Mutating a nanobody against a TIGR04076 family protein

An exposed beta-sheet surface that mixes opposite charges with small hydrophobic patches is awkward to bind: a partner must replace the water around polar groups while avoiding repulsion between like charges. That was the problem posed by this TIGR04076 family protein from Actinomycetota.

Target sequence: MEGALSEDSMRLYDLRVSVHEIRGRSVCGMSVGDYFEVRNSDQLSVPESKHFCFWAMQAVFPLLAGKMRRLPEGDWLEQDTLVCCPDPEEGLIMRIDRIGEVELRTADLT

Starting nanobody: QVQLQESGGGLVQAGGSLRLSCAASGNTDSFKNVGWYRQAPGKEREFVAAIYSDGLTAYADSVKGRFTISRDNAKNTVYLQMNSLKPEDTAVYYCASLDGDYWGQGTQVTVSS

Computed backbone of the complex, before any changes:
């Protein structure tokens, strides 16, 4: 990424959150590989005829704004991709992957 | 845009092995996170395995311990080693770039009992 951004724009990553591992029993009917995406900063989607556990989503929501942005290389959030569900007996491990970039103008968001 | 070509499918007896390959050409920046999916007749496409740019792998429960995903970055190729094959593994197997939702055309795997 070598292009200059205007002060009225931002470059963000589109994100995919997927189930990486289930160590216990999923009570939400989840399987490894299930996912949801957040695109254009604010558009959450789940694949057709699929669901994603609401409680699992809550575990990753606090990290998404940070993962949408390029952070300093030493930041743990820049390097880490795995997130654990709050239910320790389920052992649901998710990962956050950057699946593309989008340039957004602040005027288009406000 | 990346173009994906699967190969290595075929007919095999139950208990046998096959190795699928997924070769990428074009924009290999779209080939960093790669998955294998499969679709049996009358069923929805399902996740099989993935390998990520950070080196981690993920497997569907139905194939864990039998299938191994790996990559050769110099060749821009991802492999799926399928051992202990069962008739229920019969499907068209698709390679997919998870970075931009690009898919290969699929390769048929048929496991006879």
């Amino acid at each position: 990424m070598e292009g200059a951004l205007s002060e009225d724009s931002m470059r963000l990553y589109d994100l995919r959150v997927s189930v990486h591992e289930i160590r216990g029993r999923s009570v939400c009917g989840m399987s490894v590989g299930d996912y949801f995406e957040v695109r254009n900063s604010d558009q959450l989607s789940v694949p057709e005829s699929k669901h994603f556990c609401f409680w699992a989503m809550q575990a990753v929501f606090p990290l998404l704004a940070g993962k949408m942005r390029r952070l300093p290389e030493g930041d743990w959030l820049e390097q880490d991709t795995l997130v654990c569900c709050p239910d320790p007996e389920e052992g649901l491990i998710m990962r956050i992957d950057r699946i593309g970039e989008v340039e957004l103008r602040t005027a288009d968001l406000t | 845009q990346v173009q994906l070509q699967e190969s290595g499918g075929g007919l095999v007896q139950a208990g046998g092995s096959l190795r699928l390959s997924c070769a990428a050409s074009g924009n290999t920046d779209s080939f960093k996170n790669v998955g294998w999916y499969r679709q049996a007749p009358g069923k929805e496409r399902e996740f099989v395995a993935a390998i990520y740019s950070d080196g981690l792998t993920a497997y569907a429960d139905s194939v864990k311990g039998r299938f191994t995903i790996s990559r050769d970055n110099a060749k821009n190729t991802v492999y799926l080693q399928m051992n202990s094959l069962k008739p229920e593994d019969t499907a068209v197997y698709y390679c997919a770039s998870l970075d931009g939702d690009y898919w290969g055309q699929g390769t048929q795997v048929t496991v006879s009992s």

All structures and effects on binding described here were computed, not measured. Numbering is sequential along each chain, with no antibody scheme.

In the starting model, the nanobody's framework Phe47 lay against target Val32 and Gly33, while CDR2 supplied the other main contacts. Each variant was built on and compared with the reference, meaning the best design so far, initially the starting nanobody.

Variant 1. Asn33Tyr + Asp54Trp + Tyr59Met replaced CDR1 Asn33, which grazed target Asp97; CDR2 Asp54, salt-bridged to target Arg95; and CDR2 Tyr59, which brushed target Val32. Predicted affinity fell sharply. The nanobody could not be placed reliably, plausibly because tryptophan cannot supply the charge that paired with the arginine.

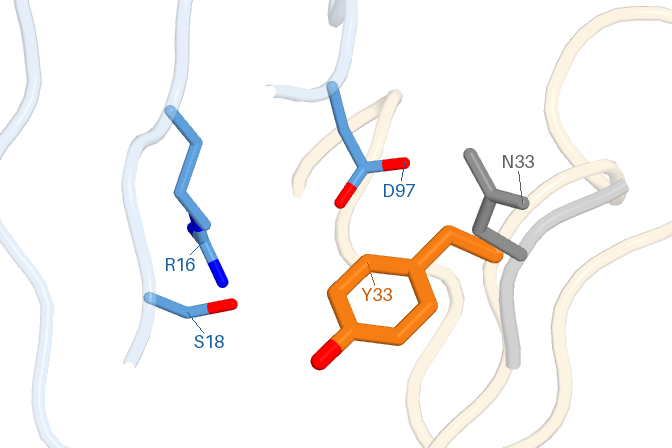
Asn33Tyr overlaid on the reference pose, with the old side chain gray, the new one orange, and target Arg16, Ser18 and Asp97 blue. These views use one predicted model apiece and draw its polar contacts as dashes; some don't hold up in repeat predictions, and the text doesn't count them.

Variant 2. Thr57Gly + Asp99Phe + Gly100Arg changed light contacts: CDR2 Thr57 with target His20, CDR3 Asp99 with target residues 98–100, and CDR3 Gly100 with target Ile99. The predicted loss was large. No dependable complex emerged, and such faint original contacts do not explain why.

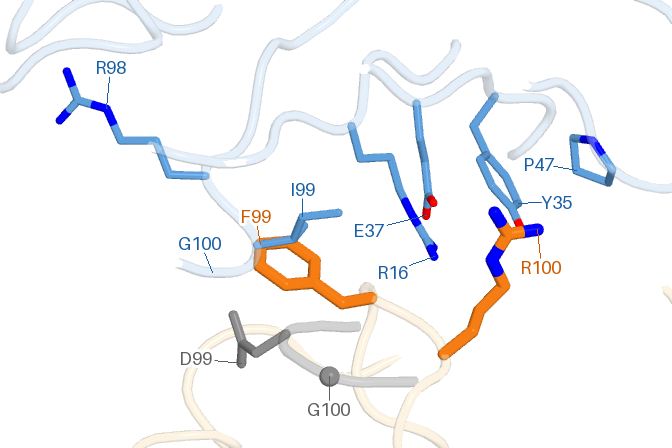
Asp99Phe + Gly100Arg on the reference pose, with target Arg16, Tyr35, Arg98 and Ile99.

Variant 3. Asn33Arg + Tyr52Arg + Asp54Arg altered the residues facing target Arg95 and Asp97, both of which CDR2 Tyr52 rested against. The modelled interaction became much weaker, with no clear binding orientation. Arginines crowded near target Arg95 may have turned attraction into repulsion.

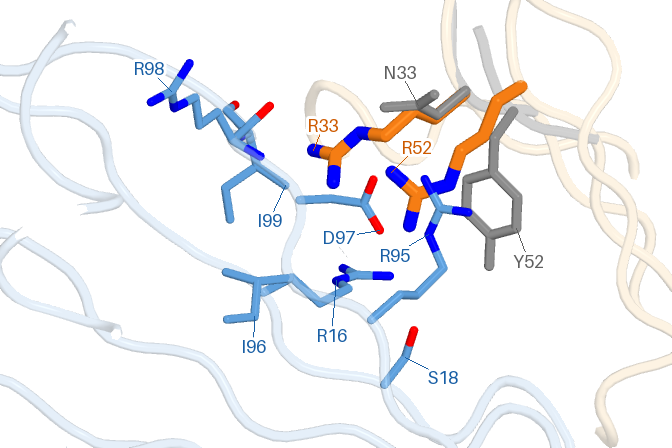
Asn33Arg + Tyr52Arg on the reference pose, with target Arg16, Arg95 and Asp97.

Variant 4. Asn33Leu + Asp54Glu + Tyr59Phe lengthened the acid paired with target Arg95 and removed polar groups from residues skimming target Asp97 and Val32. This was computed to be strongly unfavorable, and the geometry became uncertain. The salt bridge may have needed aspartate's shorter reach, although the other mutations could equally be responsible.

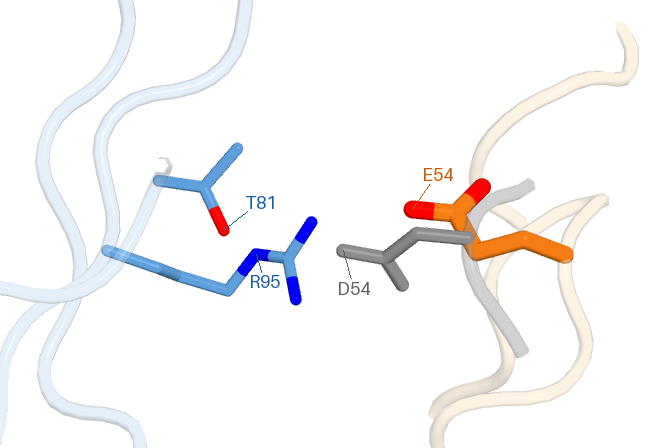
Asp54Glu on the reference pose, with target Thr81 and Arg95.

Variant 5. Tyr52Arg + Thr57Ser + Asp99Ser exchanged the ring lying on target Arg95 and Asp97, along with marginal contacts to target His20 and residues 98–100. Predicted affinity dropped steeply. No trustworthy arrangement was found; a cation probably substituted poorly for an aromatic face beside arginine.

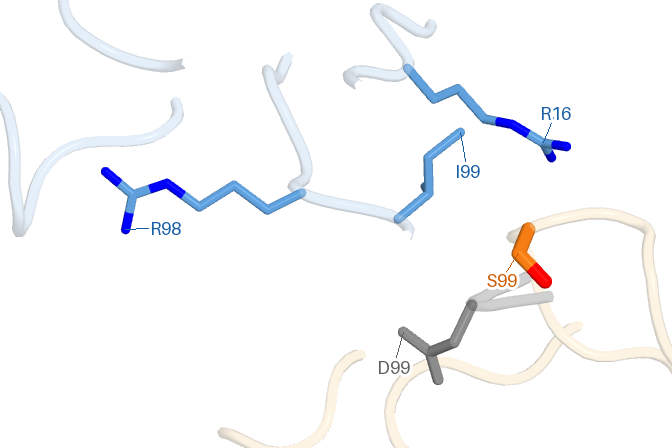
Asp99Ser on the reference pose, with target Arg16, Arg98 and Ile99.

Variant 6. Asp54Thr + Ala58Leu + Tyr59Leu affected the bridge to target Arg95, CDR2 Ala58's slight contact with target His20 and Val32, and Tyr59's with that valine. The set was predicted to diminish binding greatly. New contacts were unresolved, but lost charge pairing and crowding at position 58 were plausible causes.

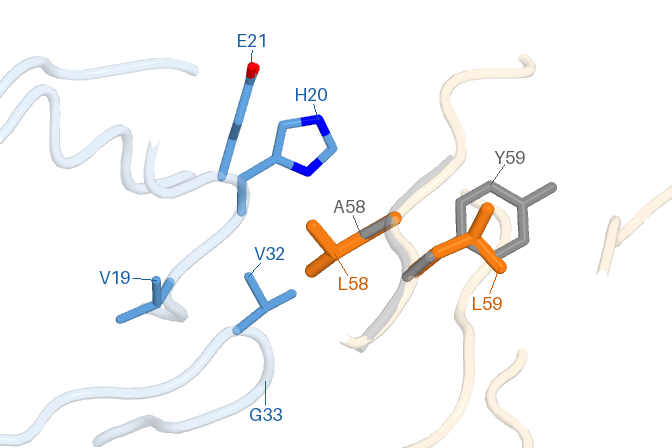
Ala58Leu + Tyr59Leu on the reference pose, with target His20, Glu21 and Val32.

Variant 7. Asp54Lys + Thr57Val + Ala58Gln reversed the charge facing target Arg95 and changed the residues grazing target His20. A large predicted loss followed, without a credible docking geometry. Lysine would be expected to repel the arginine that aspartate had attracted.

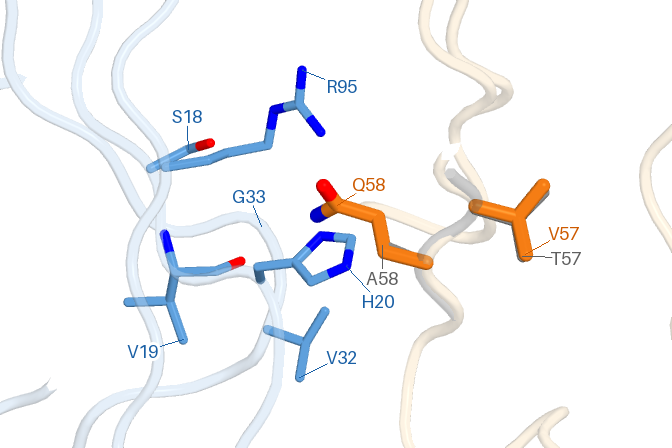
Thr57Val + Ala58Gln on the reference pose, with target Val19, His20 and Val32.

Variant 8. Tyr52Leu + Tyr59Pro + Asp99Ser replaced the ring on target Arg95 and Asp97, plus residues brushing target Val32 and 98–100. The modelled interaction weakened greatly, and placement was unreliable. Leucine lacks a flat aromatic face, and proline may have distorted the backbone.

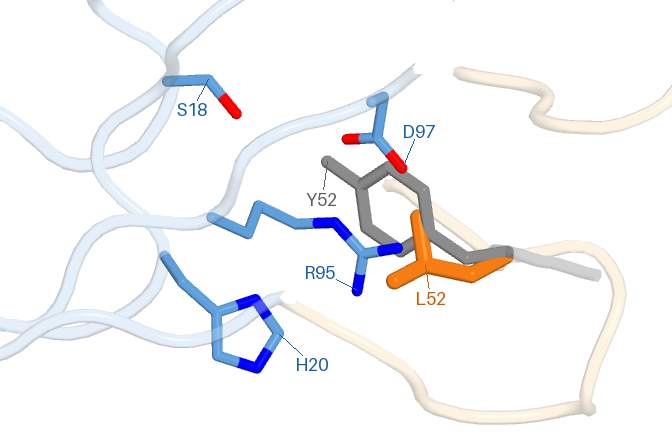
Tyr52Leu on the reference pose, with target Ser18, His20, Arg95 and Asp97.

Variant 9. Leu56Phe + Tyr59Trp + Leu98Met involved CDR2 Leu56, nestled against target Leu82; Tyr59, near target Val32; and CDR3 Leu98, skimming target Arg16 and Ile99. The combination was computed to be highly unfavorable. The complex was poorly defined, perhaps because the larger rings did not fit.

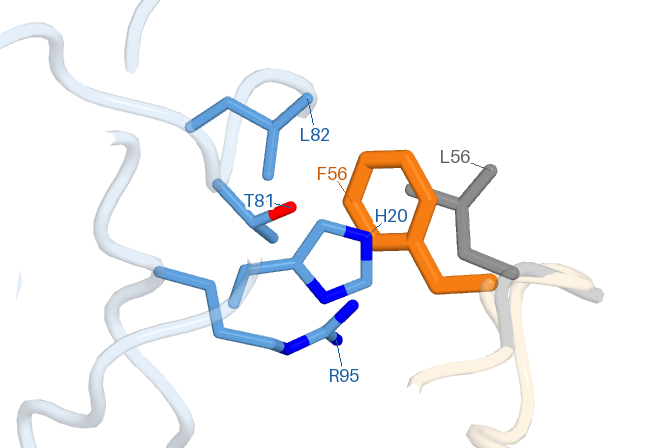
Leu56Phe on the reference pose, with target His20, Thr81, Leu82 and Arg95.

Variant 10. Leu56Thr + Tyr59Gly + Asp99Ile changed the leucine against target Leu82 and the light contacts with target Val32 and residues 98–100. Predicted affinity fell, though less steeply than in the preceding variants. The orientation was again uncertain; smaller, more polar threonine may have given up hydrophobic packing.

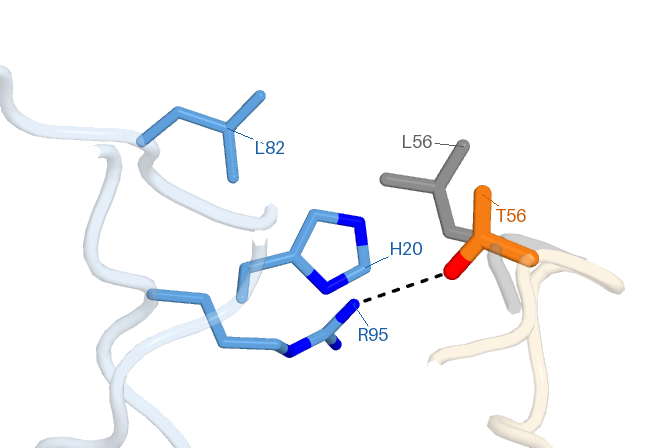
Leu56Thr with target His20, Leu82 and Arg95.

Variant 11. Asp54Glu + Asp99Pro + Gly100Tyr extended the partner of target Arg95 and remodelled CDR3 where it grazed the segment around target Ile99. The predicted loss was severe, with no reliable placement. Glutamate's extra length was again a suspect, as was an altered loop shape.

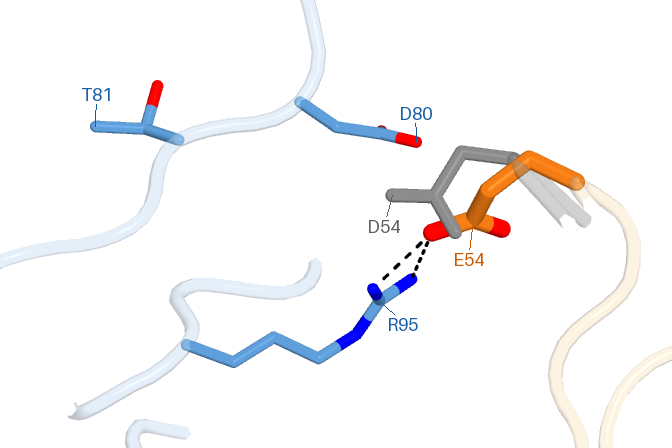
Asp54Glu with target Asp80, Thr81 and Arg95.

Variant 12. Tyr52Trp + Ala58Ser + Asp101Glu enlarged the ring on target Arg95 and Asp97, added a hydroxyl near target His20 and Val32, and lengthened a CDR3 acid with no steady partner. This was predicted to boost binding, and the variant became the reference. The nanobody shifted: Trp52 covered target Ser18, Val19, His20 and Arg95 and hydrogen-bonded to the histidine. Ser58 lay against target His20 and Glu21 and bonded to the histidine's backbone, while Glu101 stayed unpaired. Binder Asp61 gained a hydrogen bond to the target's Gly24 backbone, and binder Lys64 a salt bridge with target Glu21. In exchange, Phe47 left target Gly33 and Asp54 approached the like-charged target Asp97. The broad indole and small hydroxyl probably suited this strand, though neither was tested alone.

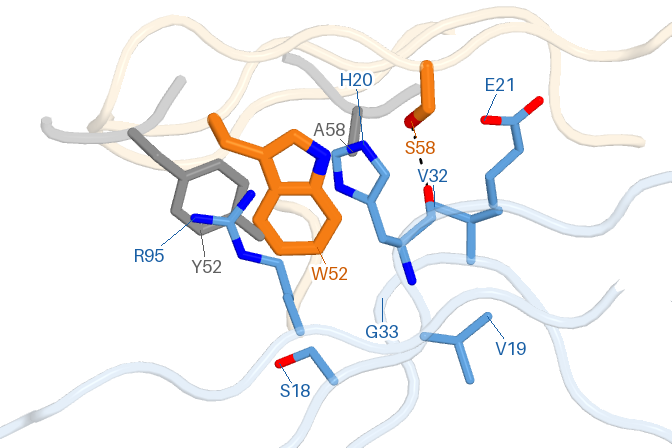
Tyr52Trp + Ala58Ser with target Ser18, Val19, His20, Glu21 and Arg95.

Variant 13. Trp52Tyr + Thr57Leu + Ser58Thr changed residues that all hydrogen-bonded with target His20, in Thr57's case through a backbone bond. Predicted affinity fell far below the new reference. No convincing complex formed in the model; tyrosine may have covered too little surface, and threonine's methyl may have crowded position 58.

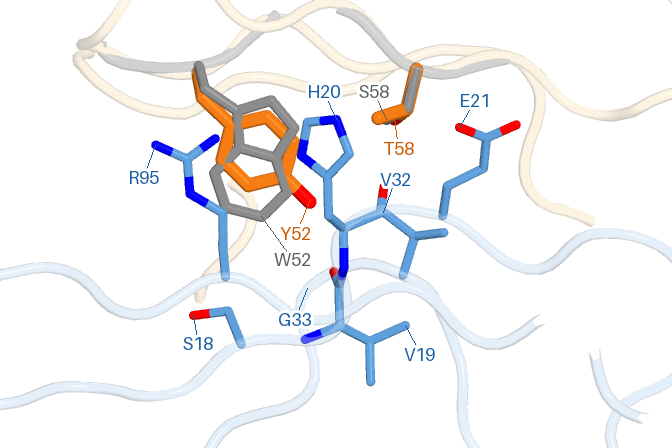
Trp52Tyr + Ser58Thr on the reference pose, with target Ser18, His20, Glu21 and Arg95.

Variant 14. Leu56Met + Ser58Gln + Asp99Met replaced the leucine on target His20 and Leu82, the serine bonded to that histidine's backbone, and the aspartate now brushing target Arg16 and Tyr35. The modelled interaction became far weaker. Contacts could not be assigned, but glutamine was probably too long to reproduce serine's bond.

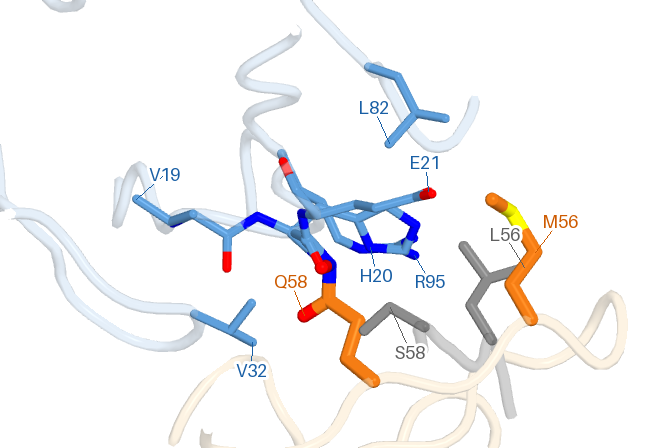
Leu56Met + Ser58Gln with target His20, Glu21 and Leu82.

Variant 15. Trp52Asn + Leu98Val + Asp99Trp removed the indole spanning target residues 18–20 and Arg95, and altered faint contacts of Leu98 with target Val32 and Gly33 and of Asp99 with target Arg16 and Tyr35. This was computed to be very unfavorable, leaving the binding mode undefined. Asparagine likely could not replace tryptophan's packing surface.

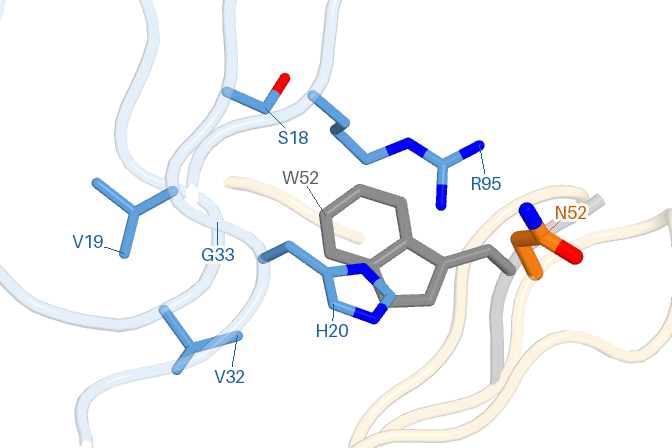
Trp52Asn on the reference pose, with target Ser18, Val19, His20 and Arg95.

Variant 16. Ser58Tyr + Tyr59Asp + Leu98Asp swapped the serine against target His20 and Glu21, the tyrosine grazing that glutamate, and the leucine near target Val32 and Gly33. The result was a large predicted loss and an unsettled orientation. Tyrosine may have overfilled position 58, and Asp59 may have repelled target Glu21.

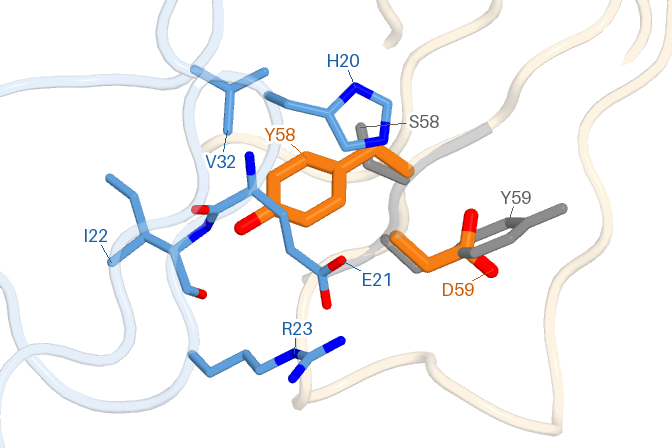
Ser58Tyr + Tyr59Asp on the reference pose, with target His20, Glu21 and Arg23.

Variant 17. Asn33Asp + Asp99Asn + Gly100Pro neutralized the acid skimming target Arg16 and Tyr35 and changed two residues that had no steady contact in the reference. Predicted affinity rose, and these mutations were kept. Asn99 packed against target Arg16 and Tyr35 and hydrogen-bonded to the arginine, while Pro100 brushed the tyrosine. Asp33 sat near target Asp97, a possible repulsion. Elsewhere, binder Tyr37 bonded to the target's Val32 backbone, Ser58 added a hydrogen bond to target His20, and Glu101 formed a salt bridge with target Lys50. Ser58's packing on target Glu21 and Asp61's bond to target Gly24 were lost. Proline may have stiffened CDR3 in a shape that presented its neighbors well, but the individual contributions could not be separated.

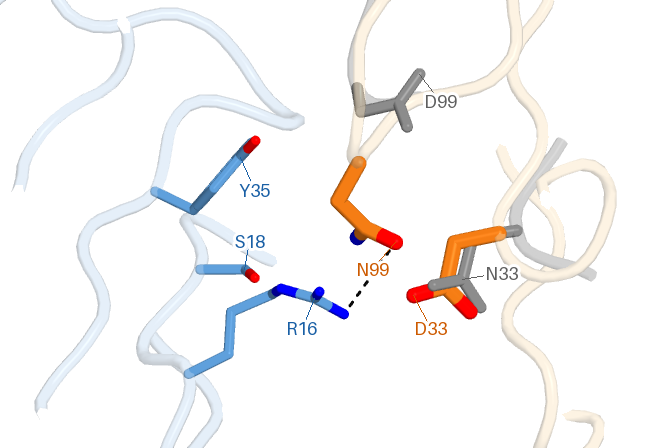
Asn33Asp + Asp99Asn with target Arg16, Ser18 and Tyr35.

The best design overall was variant 17, carrying Asn33Asp + Tyr52Trp + Ala58Ser + Asp99Asn + Gly100Pro + Asp101Glu. Its predicted gain over the start was large, although confidence in the modelled interface was only moderate.

Final nanobody: QVQLQESGGGLVQAGGSLRLSCAASGNTDSFKDVGWYRQAPGKEREFVAAIWSDGLTSYADSVKGRFTISRDNAKNTVYLQMNSLKPEDTAVYYCASLNPEYWGQGTQVTVSS

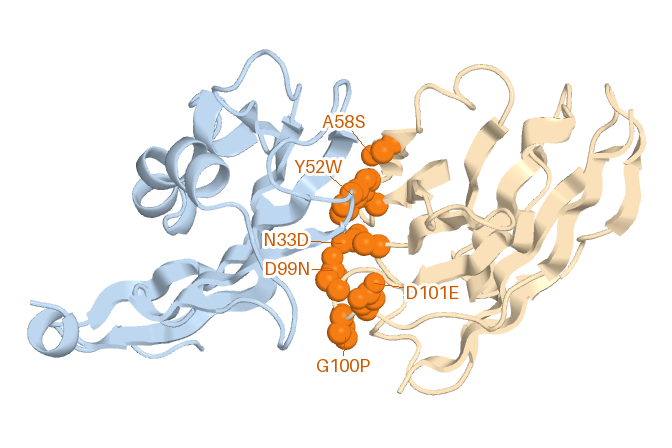
The final complex, with the target pale blue, the nanobody pale orange, and side chains that differ from the start as orange spheres.

The predictions favored an interface centered on CDR2: a broad aromatic at 52 spanning target residues 18–20 and Arg95, a short acid at 54 paired with that arginine, and leucine at 56 and a small hydroxyl at 58 against target His20. Framework Tyr37 and Phe47 engaged target Val32. In CDR3, the favored design offered an amide at 99 to target Arg16 and Tyr35, proline at 100, and an acid at 101 to target Lys50.

Because mutations always came in groups, the warnings are inferences too. The predictions argued against nonaromatic residues at binder position 52, anything larger than serine at 58, and replacing Asp54, even with glutamate. Every variant that altered binder Leu56, Thr57, Tyr59 or Leu98 also lost predicted affinity, so even lightly contacting positions should not be assumed free to change.